# Antibody mutations against a bacterial cyclophilin-like domain

The site on this bacterial cyclophilin-like domain-containing protein mixes aromatic rings with acidic and other polar groups, spread over loops and strands. An antibody Fv has to cover the rings while making up for the water it strips from their polar neighbors.

Target sequence: MHSITLLLGGKTLVASLEDNSASRDFLALLPLELELSDYGASEKIADLPKKLSTLDVPSGHSAKVGDLTYYAPWGNLAIFYRDHGYAQGLIPLGRIDTGKELMKFSGKQEIRIEKSGLIESKQLKSHFNKE

Starting Fv: VH: QVQLVQSGAEVKKPGASVKVSCKASGYTFTNNLINWMRQAPGQGLEWMGWINPNRGGTKYADKFQGRVTFTLDTSISTAYMELSRLRSDDTAVYYCARPWGRDGSDAYWGQGTLVTVSS VL: DVVMTQSPLSLPVTLGQPASISCRSSQSLLDNRGKIILHWYLQKPGQSPQLLIYKGSNRFSGVPDRFSGSGSGTDFTLKISRVEAEDVGVYYCMQTLSSPNTFGQGTKLEIK

Modelled complex:
């Protein structure tokens, strides 16, 4: 499991990646700057610059709120803010651990995705020092 | 109404290739996958793979990997399946189909294209 | 690959009587939320397959309510409460949970 950080409009979300071929390829693409937009009423999407490997992943997935996924047929990141029924070709990458309610915004929004570590560790350390 | 119209029957010799077309209408072509299946005479259905008209991504069943190629012409809302190095056991009706959602349940099927491979 | 096994392979039925077709999978067809990812098709003589039931029990648009689907993780049933002449053909189950998609071998329904 790898921790990643999503920076959305000055706010920070923390997510955990599963350990599969798609999530490892996704991790290798970070950091990413993407523009999220709605697809339907349940997910925010953005195209990825490269296809992710689907060698050892499930053939599909039923998404839950907070799921971080890859939709292989389109080659996009999909982040769910509502549950969604089974979609063939939807691959679980991980889930948002904190801040998933922030994904329910209107319009397009830029997001930066990074491996967790330096920024998250400094924020946590700074929080504890101030209290 | 959603409609998939396929090209006509073909007769081929072993070693040749065949290219079957599937013209879609009644929906936005880039919104859904196109699945390809085949059915040998008197036998059941077999999934060959899919192509996504949105960005041209493909998935091929392992059995056909290296012999089948899916392509598109989005300007005429048409998908193509090309099968190479044909063998007599490739004789089948070939179908394109479109799921109505994302769960793989194919609601809309082309009329089928008979490909006969004989020497 | 997931093997789908149908029974019976041939099903003669008296008009107006119920019919039941079984489909068994070599592994669970439950997704990560416990939902069945199995579909049923009818191929009438000389026609392309048509979708009847998706995700275990959901009737597709225009499918009569005499058709119903049910099942568990590996055992699935299609039922026709009262067979009509237009129901003649070959019935297939298909799973889409695991790549490659796989079909059962078919059940030919005939009026006796």
């Amino acid at each position: 499991m790898h921790s990643i950080t999503l920076l959305l409009g000055g706010k920070t979300l923390v997510a955990s990646l599963e350990d599969n071929s798609a999530s490892r390829d996704f991790l290798a693409l970070l950091p990413l700057e993407l523009e999220l937009s709605d697809y339907g009423a349940s997910e925010k999407i953005a195209d990825l610059p490269k296809k992710l490997s689907t060698l050892d992943v499930p053939s599909g997935h039923s998404a839950k709120v907070g799921d971080l996924t890859y939709y292989a047929p389109w080659g996009n990141l999909a982040i769910f803010y509502r549950d969604h029924g089974y979609a063939q070709g939807l691959i679980p990458l991980g889930r948002i651990d904190t801040g998933k309610e922030l994904m329910k915004f209107s319009g397009k929004q830029e997001i930066r995705i990074e491996k967790s570590g330096l920024i998250e560790s400094k924020q946590l350390k700074s929080h504890f020092n101030k209290e | 109404q959603v409609q998939l119209v396929q090209s006509g029957a073909e007769v081929k010799k072993p070693g040749a290739s065949v290219k079957v077309s599937c013209k879609a209408s009644g929906y936005t072509f880039t919104n859904n996958l196109i699945n390809w299946m085949r059915q040998a005479p008197g036998q059941g259905l077999e999934w060959m793979g899919w192509i996504n008209p949105n960005r041209g991504g493909t998935k091929y069943a392992d059995k056909f990997q290296g012999r089948v190629t899916f392509t598109l012409d989005t300007s005429i809302s048409t998908a193509y399946m090309e099968l190479s190095r044909l063998r007599s056991d490739d004789t089948a009706v070939y179908y394109c189909a479109r799921p109505w959602g994302r769960d793989g349940s194919d609601a809309y099927w082309g009329q089928g294209t008979l490909v006969t491979v004989s020497s | 690959d997931v093997v789908m096994t149908q029974s019976p392979l041939s099903l003669p039925v008296t008009l107006g009587q119920p019919a039941s077709i079984s489909c068994r999978s070599s592994q669970s067809l439950l997704d990560n939320r416990g939902k069945i990812i199995l579909h049923w098709y009818l191929q009438k003589p000389g026609q392309s397959p048509q979708l009847l039931i998706y995700k275990g029990s959901n009737r597709f648009s225009g499918v009569p309510d005499r058709f119903s689907g049910s099942g568990s993780g590996t055992d699935f049933t299609l039922k026709i409460s009262r067979v009509e002449a237009e129901d003649v053909g070959v019935y297939y189950c298909m799973q889409t949970l695991s790549s490659p998609n796989t079909f059962g071998q078919g059940t030919k329904l005939e009026i006796k």

All structures and binding effects here are computed, and only experiments could confirm them. Each mutant is made from the best design so far, the incumbent, and compared with it. Antibody residues are labeled heavy or light and numbered sequentially along each chain.

## Light N to D at position 101

Changing light N to D at position 101 is predicted to be deleterious. This CDR-L3 asparagine hydrogen bonds to target Q88. The mutant cannot be modeled reliably, so any cost of trading an amide for a charge is conjecture.

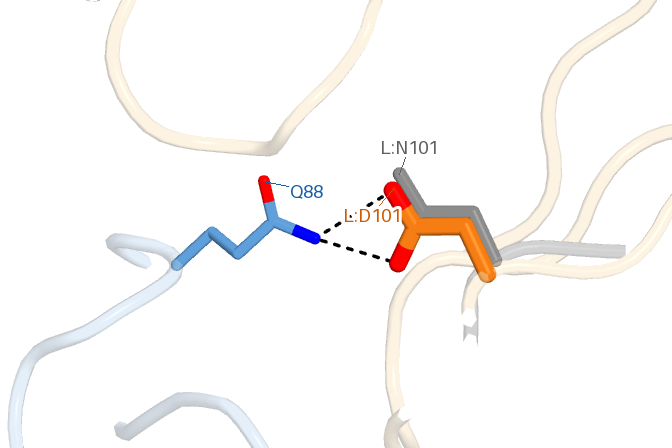
Light N to D at position 101 near target Q88, with the old side chain gray, the new one orange and target residues blue. Each close-up shows one of several predicted models, with close polar atoms joined by dashes; some don't hold up in repeat predictions, and the text doesn't count them.

## Heavy R to P at position 102

Computed binding goes down with heavy R to P at position 102. From CDR-H3, the arginine forms a salt bridge with target E43, hydrogen bonds to H84, rests against Y71 and A87, and pairs its backbone with that of Q88. The mutant's placement is uncertain, but proline, lacking the charge, reach and backbone NH, probably cannot sustain this network.

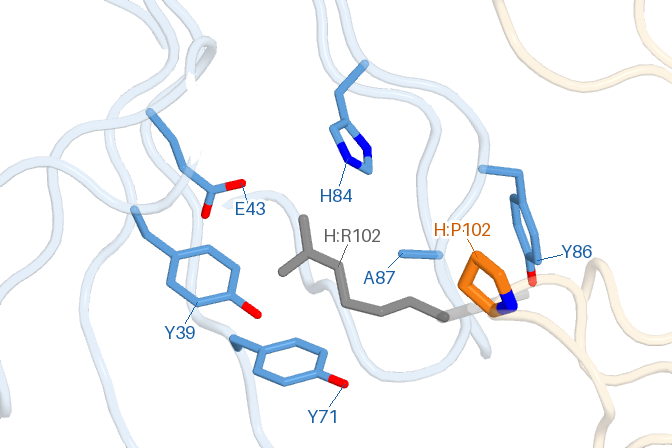
Heavy R to P at position 102, with target Y39, E43, Y71, H84, Y86 and A87.

## Light S to L at position 98

The mutant with light S to L at position 98 ranks lower. The CDR-L3 serine only grazes target S59, and the leucine yields no trustworthy bound structure, so the contacts leave this unexplained.

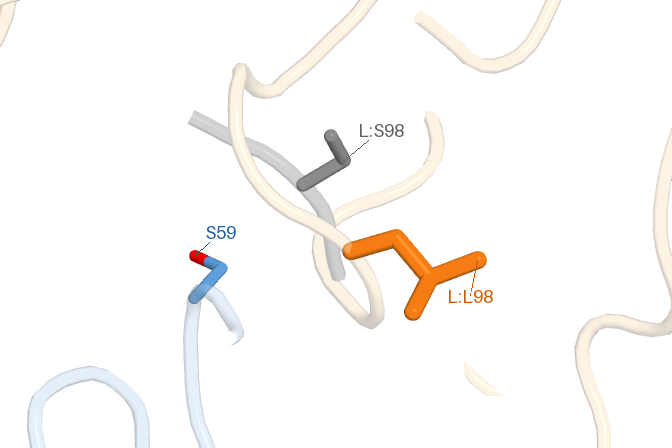
Light S to L at position 98 beside target S59.

## Light S to Y at position 99

With light S to Y at position 99, computed binding goes up sharply, and the mutant becomes the incumbent. The CDR-L3 serine offers a backbone hydrogen bond to target S59. Tyrosine keeps that bond and lays its side chain against target S59 and Q88. The added coverage seems to outweigh packing lost elsewhere, between heavy R55 and target W74 and between heavy D103 and target Y86.

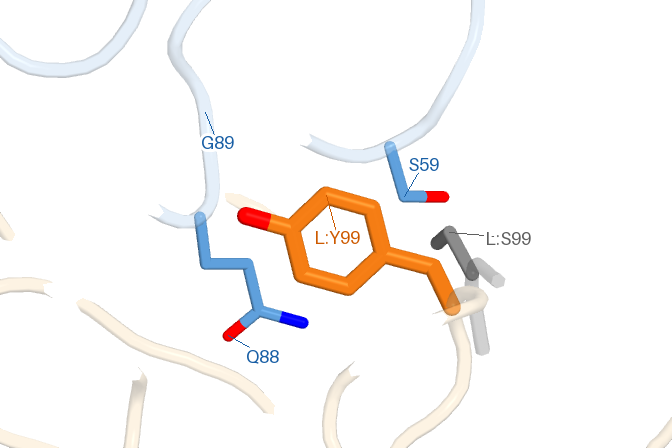
Light S to Y at position 99, with target S59, Q88 and G89.

## Heavy N to R at position 54

Heavy N to R at position 54 is predicted to be beneficial and is carried forward. Either residue at this CDR-H2 position leans on target W74, but arginine also forms a salt bridge with target D47, the likely source of the gain. Nearby, heavy R55 gains a hydrogen bond to the target backbone at L48, while heavy N52 loses one at target P73.

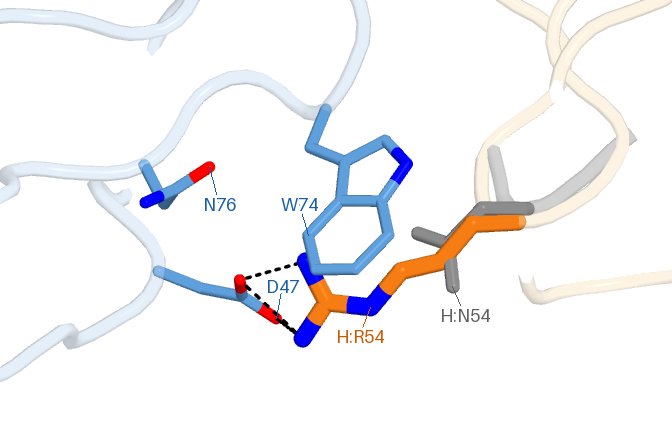
Heavy N to R at position 54, with target D47, W74 and N76.

## Heavy D to L at position 106

Heavy D to L at position 106 ranks lower than the incumbent. Neither residue at this CDR-H3 position touches the target consistently, and heavy N52 regains its bond to the backbone of target P73. The contacts do not explain the drop.

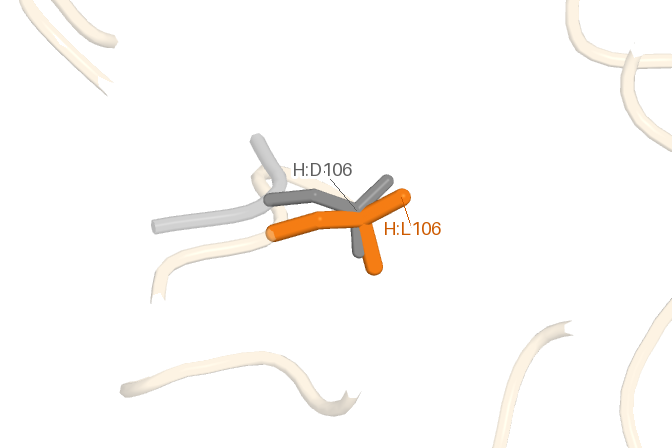
Heavy D to L at position 106, with no target residue close enough to draw.

## Heavy N to L at position 52

Mutating heavy N to L at position 52 lowers computed binding. The CDR-H2 asparagine sits against target P73 and W74 and hydrogen bonds to W74. Leucine keeps the packing without the bond, and heavy N31 comes into contact with target W74. The bulkier side chain may fit poorly beside these rings.

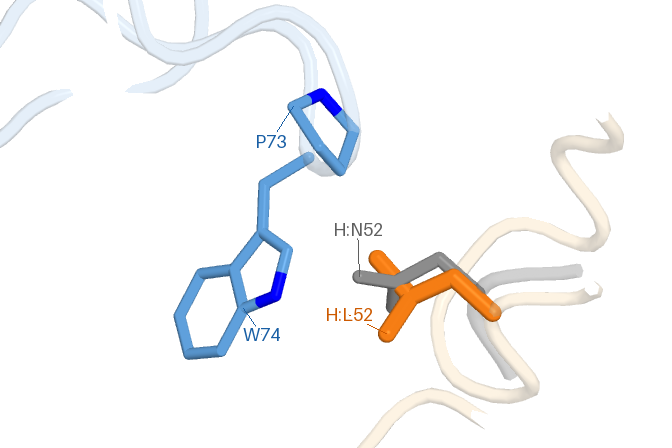
Heavy N to L at position 52 beside target P73 and W74.

## Light L to P at position 97

Light L to P at position 97 is predicted to be deleterious. The CDR-L3 leucine holds target Y86 through both packing and a backbone hydrogen bond. Proline's backbone bonds to target S59 instead, and heavy N52 recovers its bond to target P73. Letting go of Y86 is the probable cost.

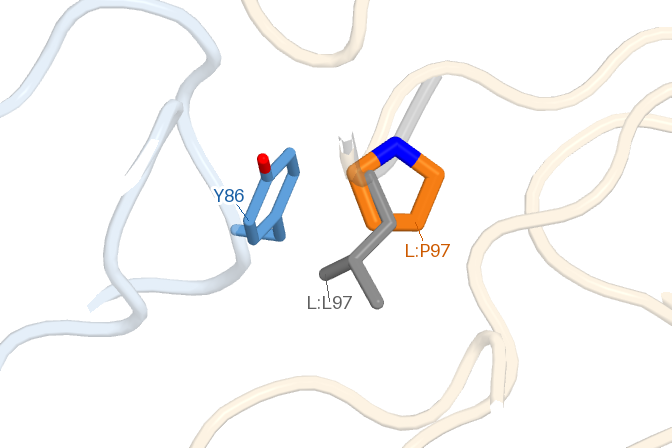
Light L to P at position 97 beside target Y86.

## Light S to R at position 98

Computed binding falls with light S to R at position 98. Arginine, like serine, makes only glancing contact with target S59, which offers no explanation. Since leucine also ranks lower, the loop may prefer a small residue here.

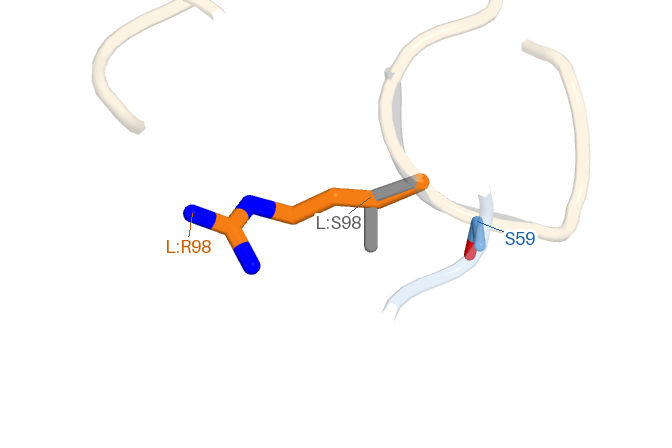
Light S to R at position 98 beside target S59.

## Light R to Y at position 33

The mutant carrying light R to Y at position 33 ranks lower. Tyrosine preserves this CDR-L1 position's packing against target S62 and K64 but gives up the salt bridge to target D83, which suggests that the charge matters.

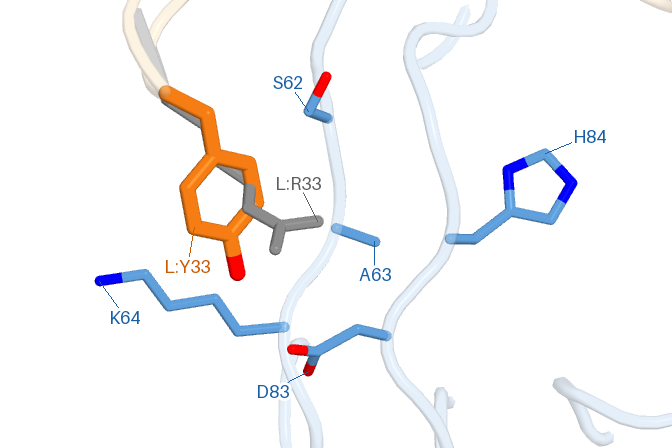
Light R to Y at position 33, with target S62, A63, K64, D83 and H84.

## Heavy R to H at position 55

For heavy R to H at position 55, the predicted effect is deleterious. The CDR-H2 arginine lies against target D47, forms a salt bridge with it, and hydrogen bonds to the target backbone at L48, W74 and G75. Histidine engages only W74, through packing and the backbone bond. Heavy N52 also trades its contacts with target W74 for a bond to P73. Shorter and mostly uncharged, histidine seems unable to span this patch.

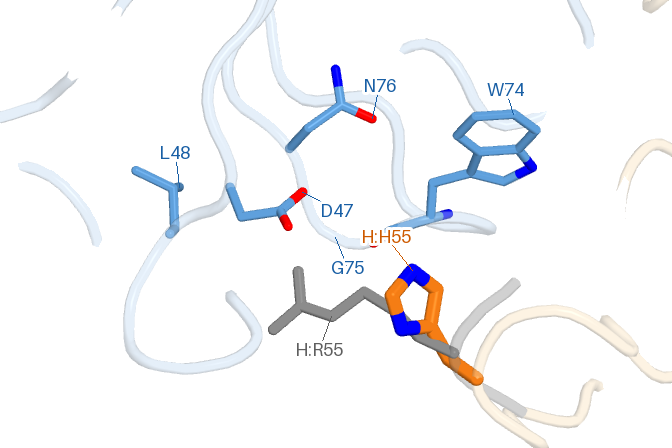
Heavy R to H at position 55, with target D47, L48, W74, G75 and N76.

## Heavy R to N at position 55

Heavy R to N at position 55 sends computed binding down. The arginine's contacts give way to a hydrogen bond to the backbone of target P73. Heavy N52 also bonds to that backbone, but loses its packing there and its bond to target W74. As with histidine, the missing salt bridge and shorter reach are plausible causes.

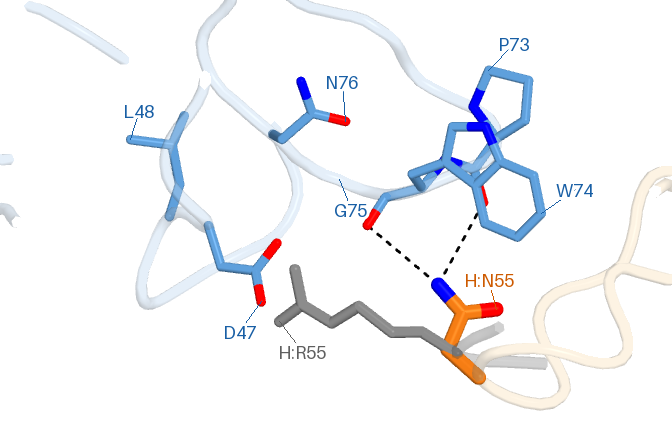
Heavy R to N at position 55, with target D47, L48, P73, W74, G75 and N76.

## Heavy R to Y at position 102

With heavy R to Y at position 102, the design ranks lower. Tyrosine retains the incumbent's packing against target Y39, Y71 and A87 and the backbone pairing with Q88, and it adds a hydrogen bond to Y39. That apparently does not repay the lost salt bridge to target E43 and hydrogen bond to H84.

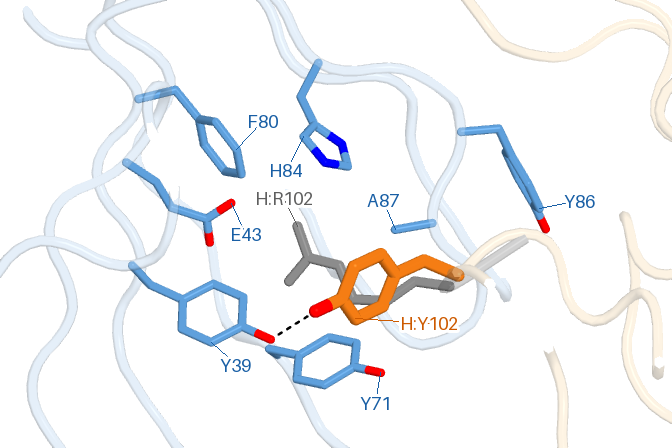
Heavy R to Y at position 102, with target Y39, E43, Y71, F80, H84, Y86 and A87.

## Heavy N to A at position 52

Heavy N to A at position 52 ranks higher and joins the incumbent. Alanine stays against target P73 while giving up both the packing and the hydrogen bond with target W74. Leucine loses the same bond and ranks lower, so size probably separates them: a methyl group may let CDR-H2 settle without crowding.

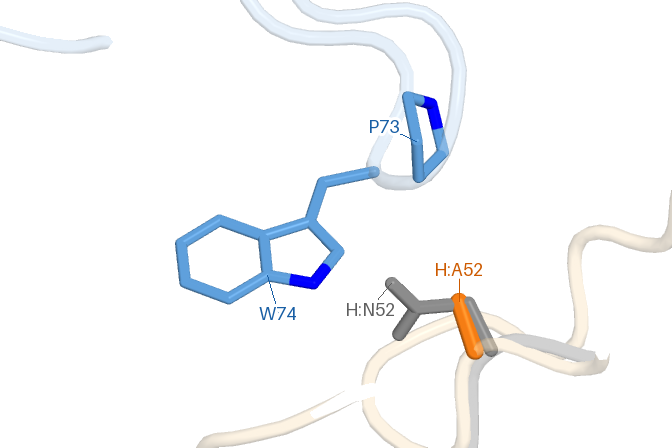
Heavy N to A at position 52 beside target P73 and W74.

## The resulting Fv

The best design combines light S to Y at position 99, heavy N to R at position 54 and heavy N to A at position 52. Its computed binding is far above that of the start, and its interface is modeled with confidence.

Final Fv: VH: QVQLVQSGAEVKKPGASVKVSCKASGYTFTNNLINWMRQAPGQGLEWMGWIAPRRGGTKYADKFQGRVTFTLDTSISTAYMELSRLRSDDTAVYYCARPWGRDGSDAYWGQGTLVTVSS VL: DVVMTQSPLSLPVTLGQPASISCRSSQSLLDNRGKIILHWYLQKPGQSPQLLIYKGSNRFSGVPDRFSGSGSGTDFTLKISRVEAEDVGVYYCMQTLSYPNTFGQGTKLEIK

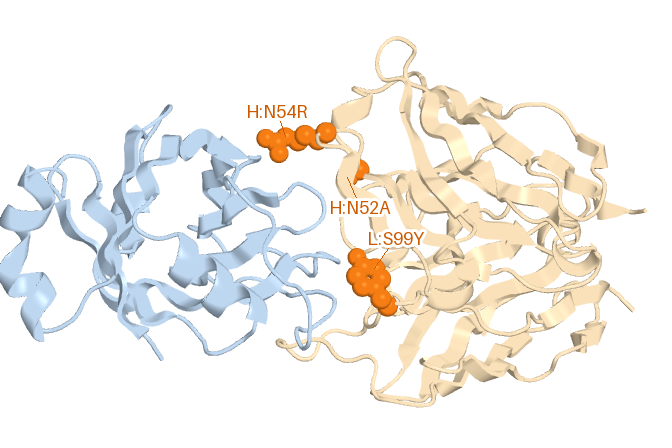
The whole final complex, with the target pale blue, the antibody pale orange and side chains that differ from the start as orange spheres.

## What this target wants

The predictions favor arginine opposite the target's acids: heavy R54 and R55 at D47, heavy R102 at E43, and light R33 at D83.

They also favor close packing around those charges. Aromatic light Y99 covers target S59 and Q88, aliphatic light L97 and I37 meet target Y86, and heavy L33, W50 and the small A52 gather at target P73. The neutral amide of light N101 suits target Q88.

The predictions argue against replacing the arginines at heavy 55, heavy 102 or light 33, even where packing survives. They also disfavor proline at light 97, aspartate at light 101, leucine at heavy 106, and bulky side chains at heavy 52 or light 98.